# Substitutions in a minibinder against UMP-CMP kinase

The binder covers a patch of helices and loops on UMP-CMP kinase from Protostomia, where charged and polar side chains lie among hydrophobic ones. The binder itself is a helical protein of 80 residues. All structures and binding effects here are computed, and none is measured in a laboratory.

Target sequence: MAKPKVIFVLGAPGAGKGTQCQKIVDNFGYVHLSAGDLLREERAKPDSKYGELIETYIREGKIVPVEITCSLLENAMKKSGKEKFLIDGFPRNQNNLDGWNKTLADNVKLLFVLFFDCPKEVCVDRCLGRGAAGSGRSDDNMQSLEKRFNTFTQETQPIVKYYEERGLVRNIDATKAPEDVFGRVKEVFTEVEAGGDF

Starting binder sequence: SEEERERERVEGILEMFEKEIRDIMDEYLGGEISKEEMLQRMKNIFKEFVLVIKNSIFFEEYYEKGKKFYDEVVSKFLNQ

Here is the predicted structure of the unmutated complex.
């Protein structure tokens, strides 16, 4: 069985990752795996041993071990019977990266990291402004979204740098409209489909 | 129409709200924030959601949708 081919999809809140992942799926046939979705789905399953473990850690106020997340990712890839995966929302921090490298990295082929690069101001405006005609912002909502962006900068940006230093990052300017952003993404994936190295 | 545009606006606000709640939950599940910080951020986002939609002709419908989603998510993290 050939190793699964994996692309990590990273970007700050408001960078448009979800929209772009769907377009990639629709145009190139990758399987989209969201680490957050897998964890939430496992919690909802009756009779799941991983679900019971996750609930135990949450009840005890403990961090869910990264090994669970990695196992869920691996199981999802195996169950799909497919070869090409977008992994969204992982790795999010150093603990995630360390767990990935210890458990799953040797069992997959990491093609590259797709990084949606978007300035804080643009990301915050997108989070607050989608569907709103400039109405209703408060200081509390701005602070909450800025904390989410700061968490990304502090926890996830070093992971992007780790892969960038290894020549594995494809940087996408995410400040443009979704169709323009996808134009750039499509160029990257067309190159990958032609069998080019990163 | 004006009514169709307003419904689209409020639907988009609901979708953004739900995504923000899920993103905050993912930060907790990924080990980046505490359970207490997650819950406080969710409460603030719900408050803002209500304020943004409160003058809409669709307020009642979308408040109920948002509150149901919020309550369901939060209940999964409260101790029995």
């Amino acid at each position: 069985m050939a190793k699964p081919k994996v692309i990590f999809v990273l970007g700050a809140p408001g960078a448009g990752k979800g929209t772009q992942c769907q377009k990639i799926v629709d145009n190139f046939g990758y399987v989209h795996l969201s680490a957050g979705d897998l964890l939430r789905e496992e919690r909802a399953k009756p009779d799941s041993k991983y679900g019971e473990l996750i609930e135990t850690y949450i009840r005890e106020g403990k961090i869910v071990p990264v090994e669970i997340t990695c196992s869920l990712l691996e199981n999802a890839m195996k169950k799909s019977g497919k070869e090409k995966f977008l992994i969204d929302g992982f790795p999010r921090n150093q603990n995630n990266l360390d767990g990935w490298n210890k458990t799953l990295a040797d069992n997959v082929k990491l093609l590259f990291v797709l990084f949606f690069d978007c300035p804080k101001e643009v990301c915050v405006d997108r989070c607050l402004g989608r569907g709103a005609a400039g109405s209703g912002r408060s200081d509390d909502n701005m602070q909450s979204l800025e904390k989410r962006f700061n968490t990304f900068t502090q926890e996830t940006q070093p992971i992007v740098k780790y892969y960038e230093e290894r020549g594995l990052v494809r940087n996408i300017d995410a400040t443009k409209a979704p169709e323009d952003v996808f134009g750039r993404v499509k160029e990257v994936f067309t190159e990958v489909e032609a069998g080019g190295d990163f | 129409s004006e009514e169709e545009r307003e419904r689209e606006r409020v639907e988009g606000i609901l979708e953004m709200f739900e995504k923000e709640i899920r993103d905050i939950m993912d930060e907790y599940l990924g080990g980046e924030i505490s359970k207490e910080e997650m819950l406080q951020r969710m409460k603030n986002i719900f408050k803002e959601f209500v304020l943004v939609i409160k003058n809409s002709i669709f307020f009642e419908e979308y408040y109920e949708k948002g509150k149901k989603f919020y309550d369901e998510v939060v209940s999964k993290f409260l101790n029995q």

Each trial modifies the baseline, meaning the best design so far, and is compared with it.

## 1. p.Arg41Tyr

In silico, the p.Arg41Tyr variant's affinity improves greatly over the starting design. The start has no reliable placement on the kinase, whereas the variant settles with Tyr41, on helix 2, against target Ser144, Lys147 and Arg148. Arginine would plausibly be repelled by this basic patch, while a neutral aromatic ring can lie along the lysine and arginine stems. The variant becomes the baseline.

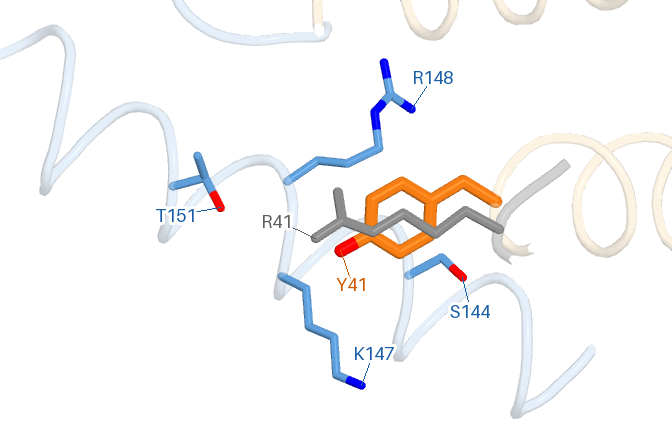
The p.Arg41Tyr site, with the old side chain gray, the new one orange, and target Ser144, Lys147, Arg148 and Thr151 blue. Each close-up shows one of several predicted models, with close polar atoms joined by dashes; a bond that most other predictions lack is treated as absent in the text.

## 2. p.Glu48His

Probably, p.Glu48His leaves the binder holding the target less tightly. Glu48, on helix 2, lies against target Leu128, Gly129, Arg137 and Asn141 and hydrogen-bonds to Ser138, including its backbone. Histidine keeps only the Asn141 contact, suggesting that the ring cannot replace a carboxylate as a hydrogen-bond acceptor for this loop. Glu48 stays.

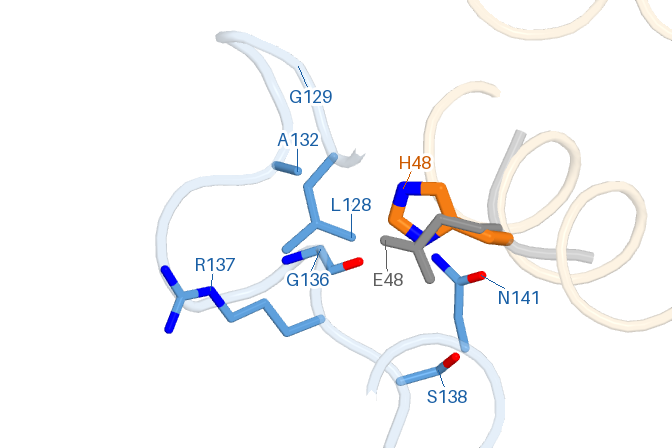
The p.Glu48His site with target Leu128, Arg137, Ser138 and Asn141.

## 3. p.Asp23Trp + p.Lys47Tyr

Note on p.Asp23Trp + p.Lys47Tyr: predicted binding goes down sharply. In the baseline, Asp23 on helix 1 grazes target Arg148, and Lys47 on helix 2 forms a salt bridge with target Asp140. The variant cannot be placed with confidence. Either the lost bridge or the added bulk could be responsible, and neither substitution is kept.

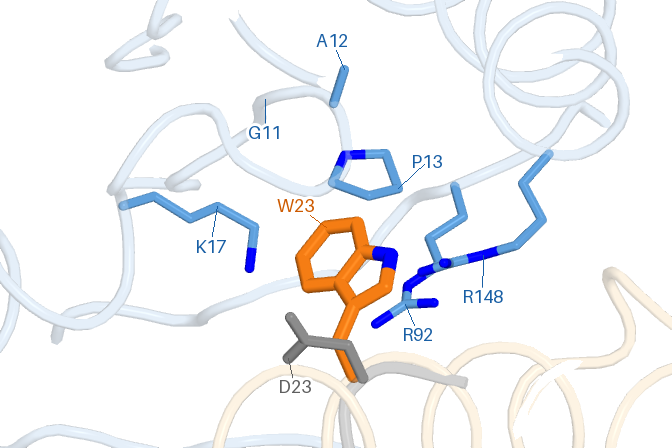
The p.Asp23Trp site with target Pro13, Lys17, Arg92 and Arg148.

## 4. p.Glu20Val

Modelled binding to the target, given p.Glu20Val, drops. Glu20 on helix 1 rests against target Cys127, while valine only brushes target Arg148. Farther away, binder Tyr28, Gly31 and Lys35 lose contacts with target Ile63, Asn93 and Ile58, respectively. A short, branched side chain may disturb how the helix sits. The baseline is unchanged.

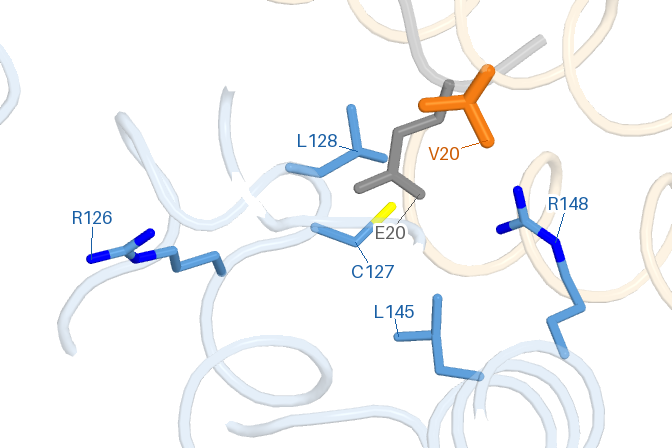
The p.Glu20Val site with target Cys127, Leu145 and Arg148.

## 5. p.Met25Val + p.Glu32Lys

In silico, the affinity of p.Met25Val + p.Glu32Lys declines steeply from the baseline. Met25 on helix 1 leans on target Arg40, and Glu32, in the following loop, forms a salt bridge with target Arg92 and a hydrogen bond with Thr156. No dependable complex emerges for the variant. Charge reversal beside Arg92 is a likely cause, though the valine may contribute. Both are dropped.

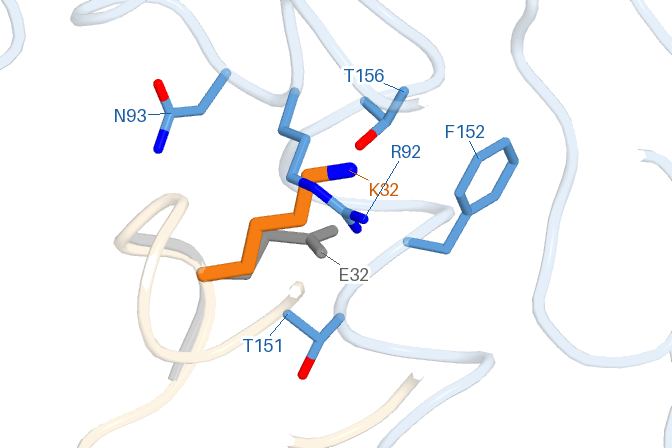
The p.Glu32Lys site, laid onto the baseline pose, with target Arg92, Asn93 and Thr156.

## 6. p.Glu27Arg + p.Phe77Tyr

The pair p.Glu27Arg + p.Phe77Tyr is expected to leave the binder much less tightly bound. Glu27 on helix 1 pairs with the charge of target Arg148, and Phe77 on helix 3 touches target Ile58. The variant's position is uncertain. Arginine facing arginine should repel, and a hydroxyl may suit isoleucine poorly, but these effects cannot be separated. The baseline stands.

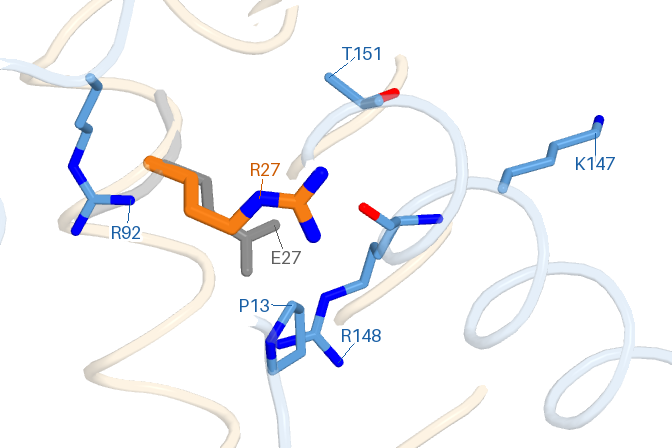
The p.Glu27Arg site, laid onto the baseline pose, with target Arg92, Lys147 and Arg148.

## 7. p.Met16Arg

Note on p.Met16Arg: computed binding goes far down. Met16 on helix 1 makes a hydrophobic contact with target Leu128, and with arginine the binder finds no convincing placement. A positive charge is probably unwelcome beside a leucine flanked by target Arg126 and Arg130. Met16 is retained.

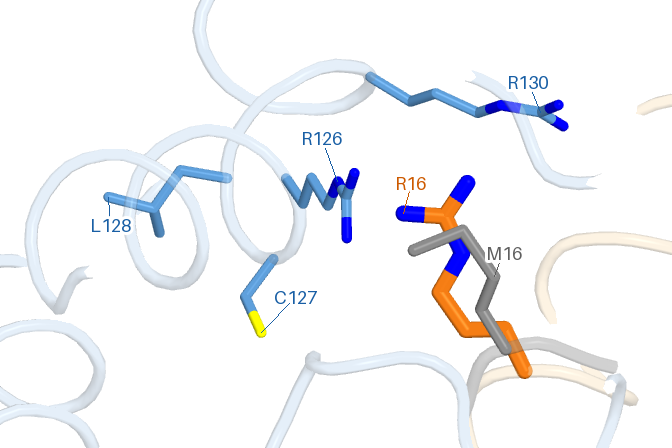
The p.Met16Arg site with target Arg126, Cys127, Leu128 and Arg130.

## 8. p.Leu29Val + p.Tyr41Ile

Predicted binding, given p.Leu29Val + p.Tyr41Ile, drops heavily. Leu29 on helix 1 meets target Leu39, while Tyr41 covers target Ser144, Lys147 and Arg148. The variant has no well-defined bound arrangement. Both replacements are hydrophobic but shorter and branched near the backbone, so reach or shape may matter at either site. Neither carries forward.

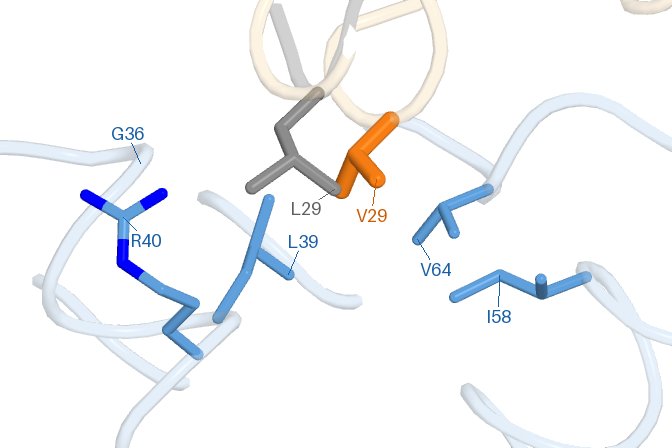
The p.Leu29Val site with target Leu39, Ile58 and Val64.

## 9. p.Asp26Met + p.Leu29Gln

In silico, the affinity of p.Asp26Met + p.Leu29Gln falls far below the baseline. These helix 1 substitutions remove the acid that bridges to target Arg40 and put a polar amide where leucine meets target Leu39. The binder no longer docks reliably. Either mismatch could account for this, and both are set aside.

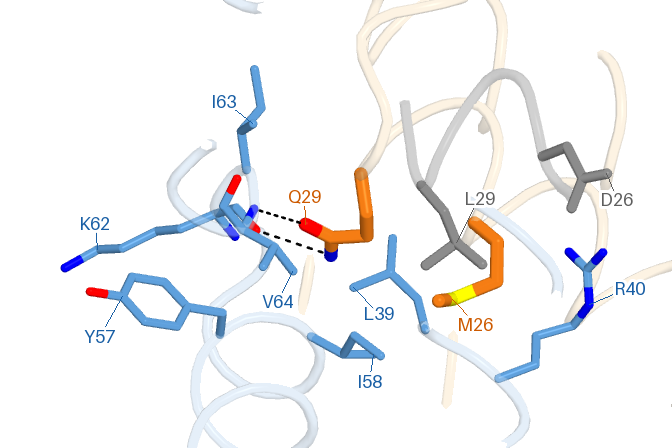
The p.Asp26Met + p.Leu29Gln sites with target Leu39, Arg40, Ile58 and Val64.

## 10. p.Asp26Trp + p.Leu29Tyr

By prediction, p.Asp26Trp + p.Leu29Tyr leaves the binder attached far less tightly. The pose shifts: Trp26 lies against target Leu39, Arg40, Arg43, Ile54 and Ile58, while Tyr29 contacts target Ile58 and Gly61 and hydrogen-bonds to the backbones of Ile58 and Val64. However, the Asp26 salt bridge is gone, and binder Met16, Glu20 and Ile24 lose their packing against target Leu128, Cys127 and Arg148. The local gains apparently fail to repay these losses, and the baseline holds.

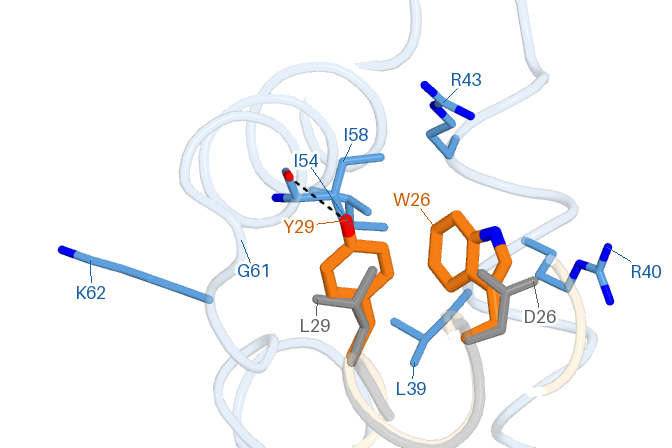
The p.Asp26Trp + p.Leu29Tyr sites, with the old binder laid onto the new pose, beside target Leu39, Arg40, Ile58 and Gly61.

## 11. p.Asn44Trp

Note on p.Asn44Trp: modelled binding goes down greatly. Asn44 on helix 2 nestles against target Asp140 and Asn141, hydrogen-bonding to the Asp140 backbone and to Ser144. Tryptophan yields no trustworthy pose, probably because its large ring cannot reproduce the amide's close polar fit. Asn44 remains.

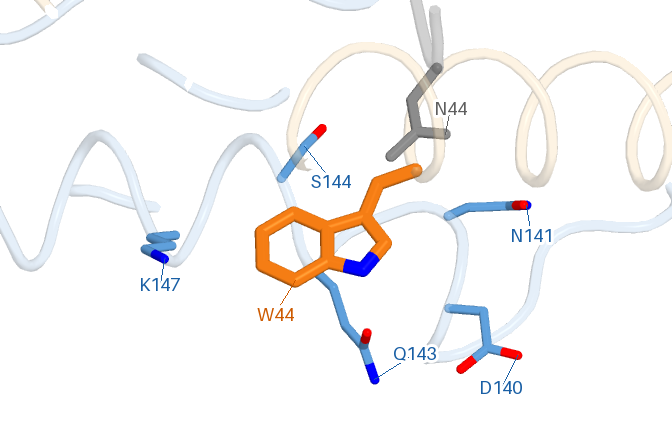
The p.Asn44Trp site with target Asp140, Asn141 and Ser144.

## 12. p.Asp26Leu

Computed binding, given p.Asp26Leu, drops steeply. Leucine resembles aspartate in shape but cannot form its salt bridge with target Arg40, and the binder's placement becomes unresolved. This trial isolates position 26 and, in agreement with trials 9 and 10, suggests that its negative charge matters. Asp26 is kept.

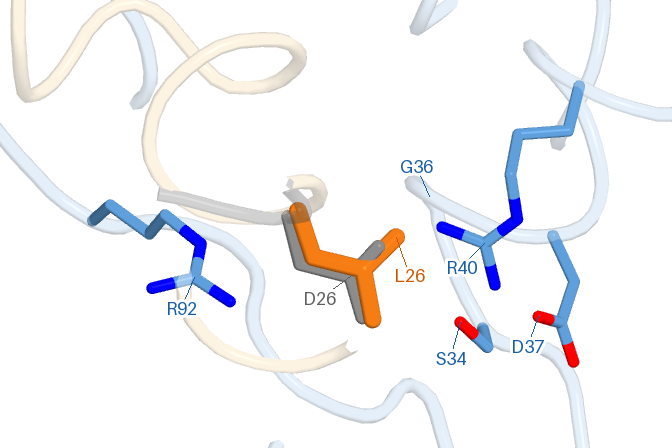
The p.Asp26Leu site, laid onto the baseline pose, with target Gly36, Asp37 and Arg40.

## 13. p.Tyr28Asp

In silico, the p.Tyr28Asp variant's affinity declines severely. Tyr28 on helix 1 sits against target Ile58 and Ile63 and hydrogen-bonds to the backbone of Lys62. With aspartate, no clear binding mode appears. A short, charged side chain presumably neither covers the isoleucines nor reaches that backbone. The baseline keeps Tyr28.

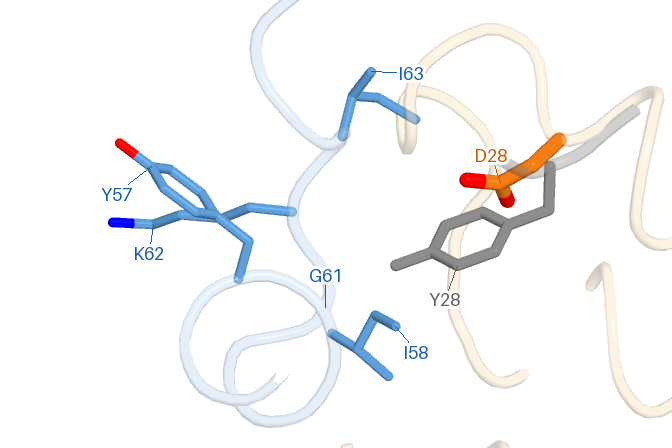
The p.Tyr28Asp site, laid onto the baseline pose, with target Ile58, Lys62 and Ile63.

## 14. p.Met16Gln

The substitution p.Met16Gln is predicted to leave binding much weaker. Glutamine gives up methionine's contact with target Leu128 and only skims Arg126, Cys127 and Gly129. Binder Tyr28, Gly31 and Lys35 also lose contacts. Since neutral glutamine and charged arginine both fare badly, polarity may be the shared problem here. Methionine stays.

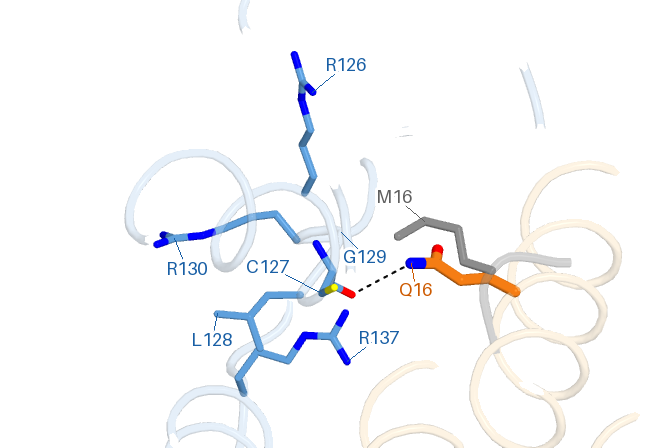
The p.Met16Gln site with target Arg126, Cys127, Leu128 and Gly129.

## 15. p.Ile13Tyr

Note on p.Ile13Tyr: expected binding goes down. Ile13 on helix 1 has a glancing contact with target Leu128, and tyrosine an equally faint one with target Arg130. Binder Met16 parts from Leu128, while binder Glu48 loses target Gly129 and gains a hydrogen bond to Asn141. These mixed changes do not clearly explain the result. The substitution is not kept.

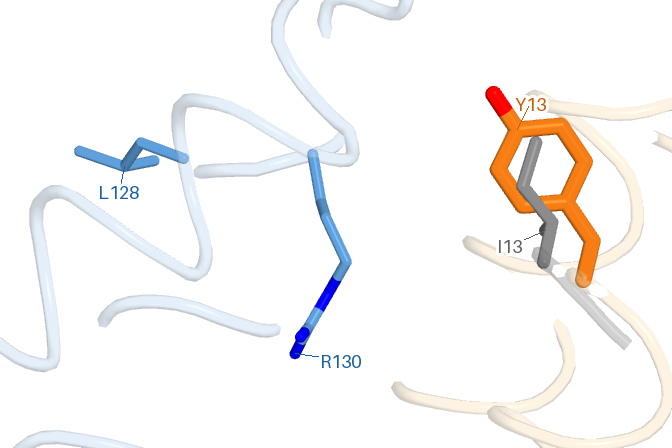
The p.Ile13Tyr site with target Leu128 and Arg130.

## 16. p.Met25Glu + p.Ile45Ala

Predicted binding, given p.Met25Glu + p.Ile45Ala, rises. Glu25 on helix 1 preserves methionine's packing against target Arg40 and adds a salt bridge. On helix 2, Ile45 grazes target Leu128 and Asn141, whereas alanine grazes only Asn141.

Elsewhere, binder Val52 gains target Ala132, and binder Arg22 approaches Arg40 despite their like charges. Binder Met16, Glu20 and Glu48 lose target Leu128, Cys127 and Gly129, respectively. The new bridge is a plausible contributor, but neither substitution is tested alone. Both enter the baseline.

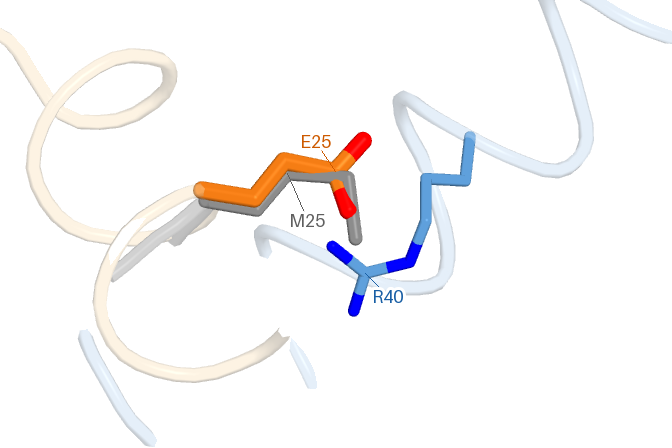
The p.Met25Glu site with target Arg40.

## Final design

The best design overall is p.Met25Glu + p.Arg41Tyr + p.Ile45Ala. Its interface is modelled with confidence, and its predicted binding is far better than that of the start.

Final binder sequence: SEEERERERVEGILEMFEKEIRDIEDEYLGGEISKEEMLQYMKNAFKEFVLVIKNSIFFEEYYEKGKKFYDEVVSKFLNQ

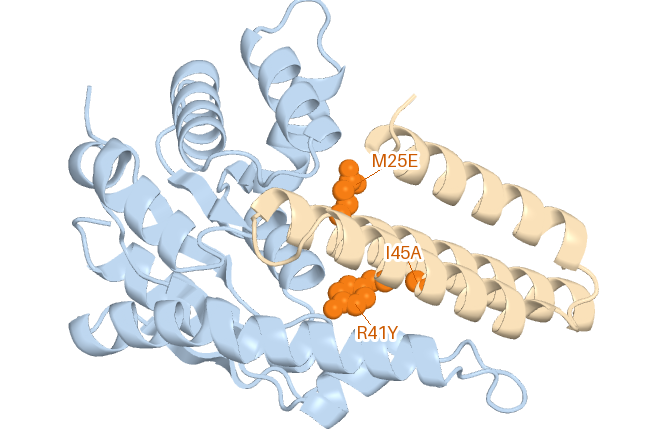
The final complex, with the target pale blue, the binder pale orange, and the side chains of p.Met25Glu + p.Arg41Tyr + p.Ile45Ala as orange spheres.

## What this target wants from a binder

The predictions favor acids facing the target's arginines: binder Glu25 and Asp26 at Arg40, Glu20 and Glu27 at Arg148, and Glu32 at Arg92. Single substitutions support Glu20 and Asp26, while the evidence for the others comes from pairs.

They also favor tyrosine at binder position 41, along target Lys147 and Arg148, and at position 28, over target Ile58 and Ile63. On helix 2, compact, polar Asn44 and acidic Glu48 supply hydrogen bonds to target Ser144 and Ser138. Hydrophobic binder residues Leu29 and Phe77 meet target Leu39 and Ile58, though neither is varied alone. Methionine is preferred over the polar residues tried at binder position 16, even though its Leu128 contact is absent from the final model.

The predictions argue against positive charges facing the basic patches, stripping the interfacial acids, and polar replacements for hydrophobic residues. Large rings suit only certain sites: variants that add them at binder positions 13, 23, 26, 29, 44 or 47 all fare worse, even when they gain local contacts.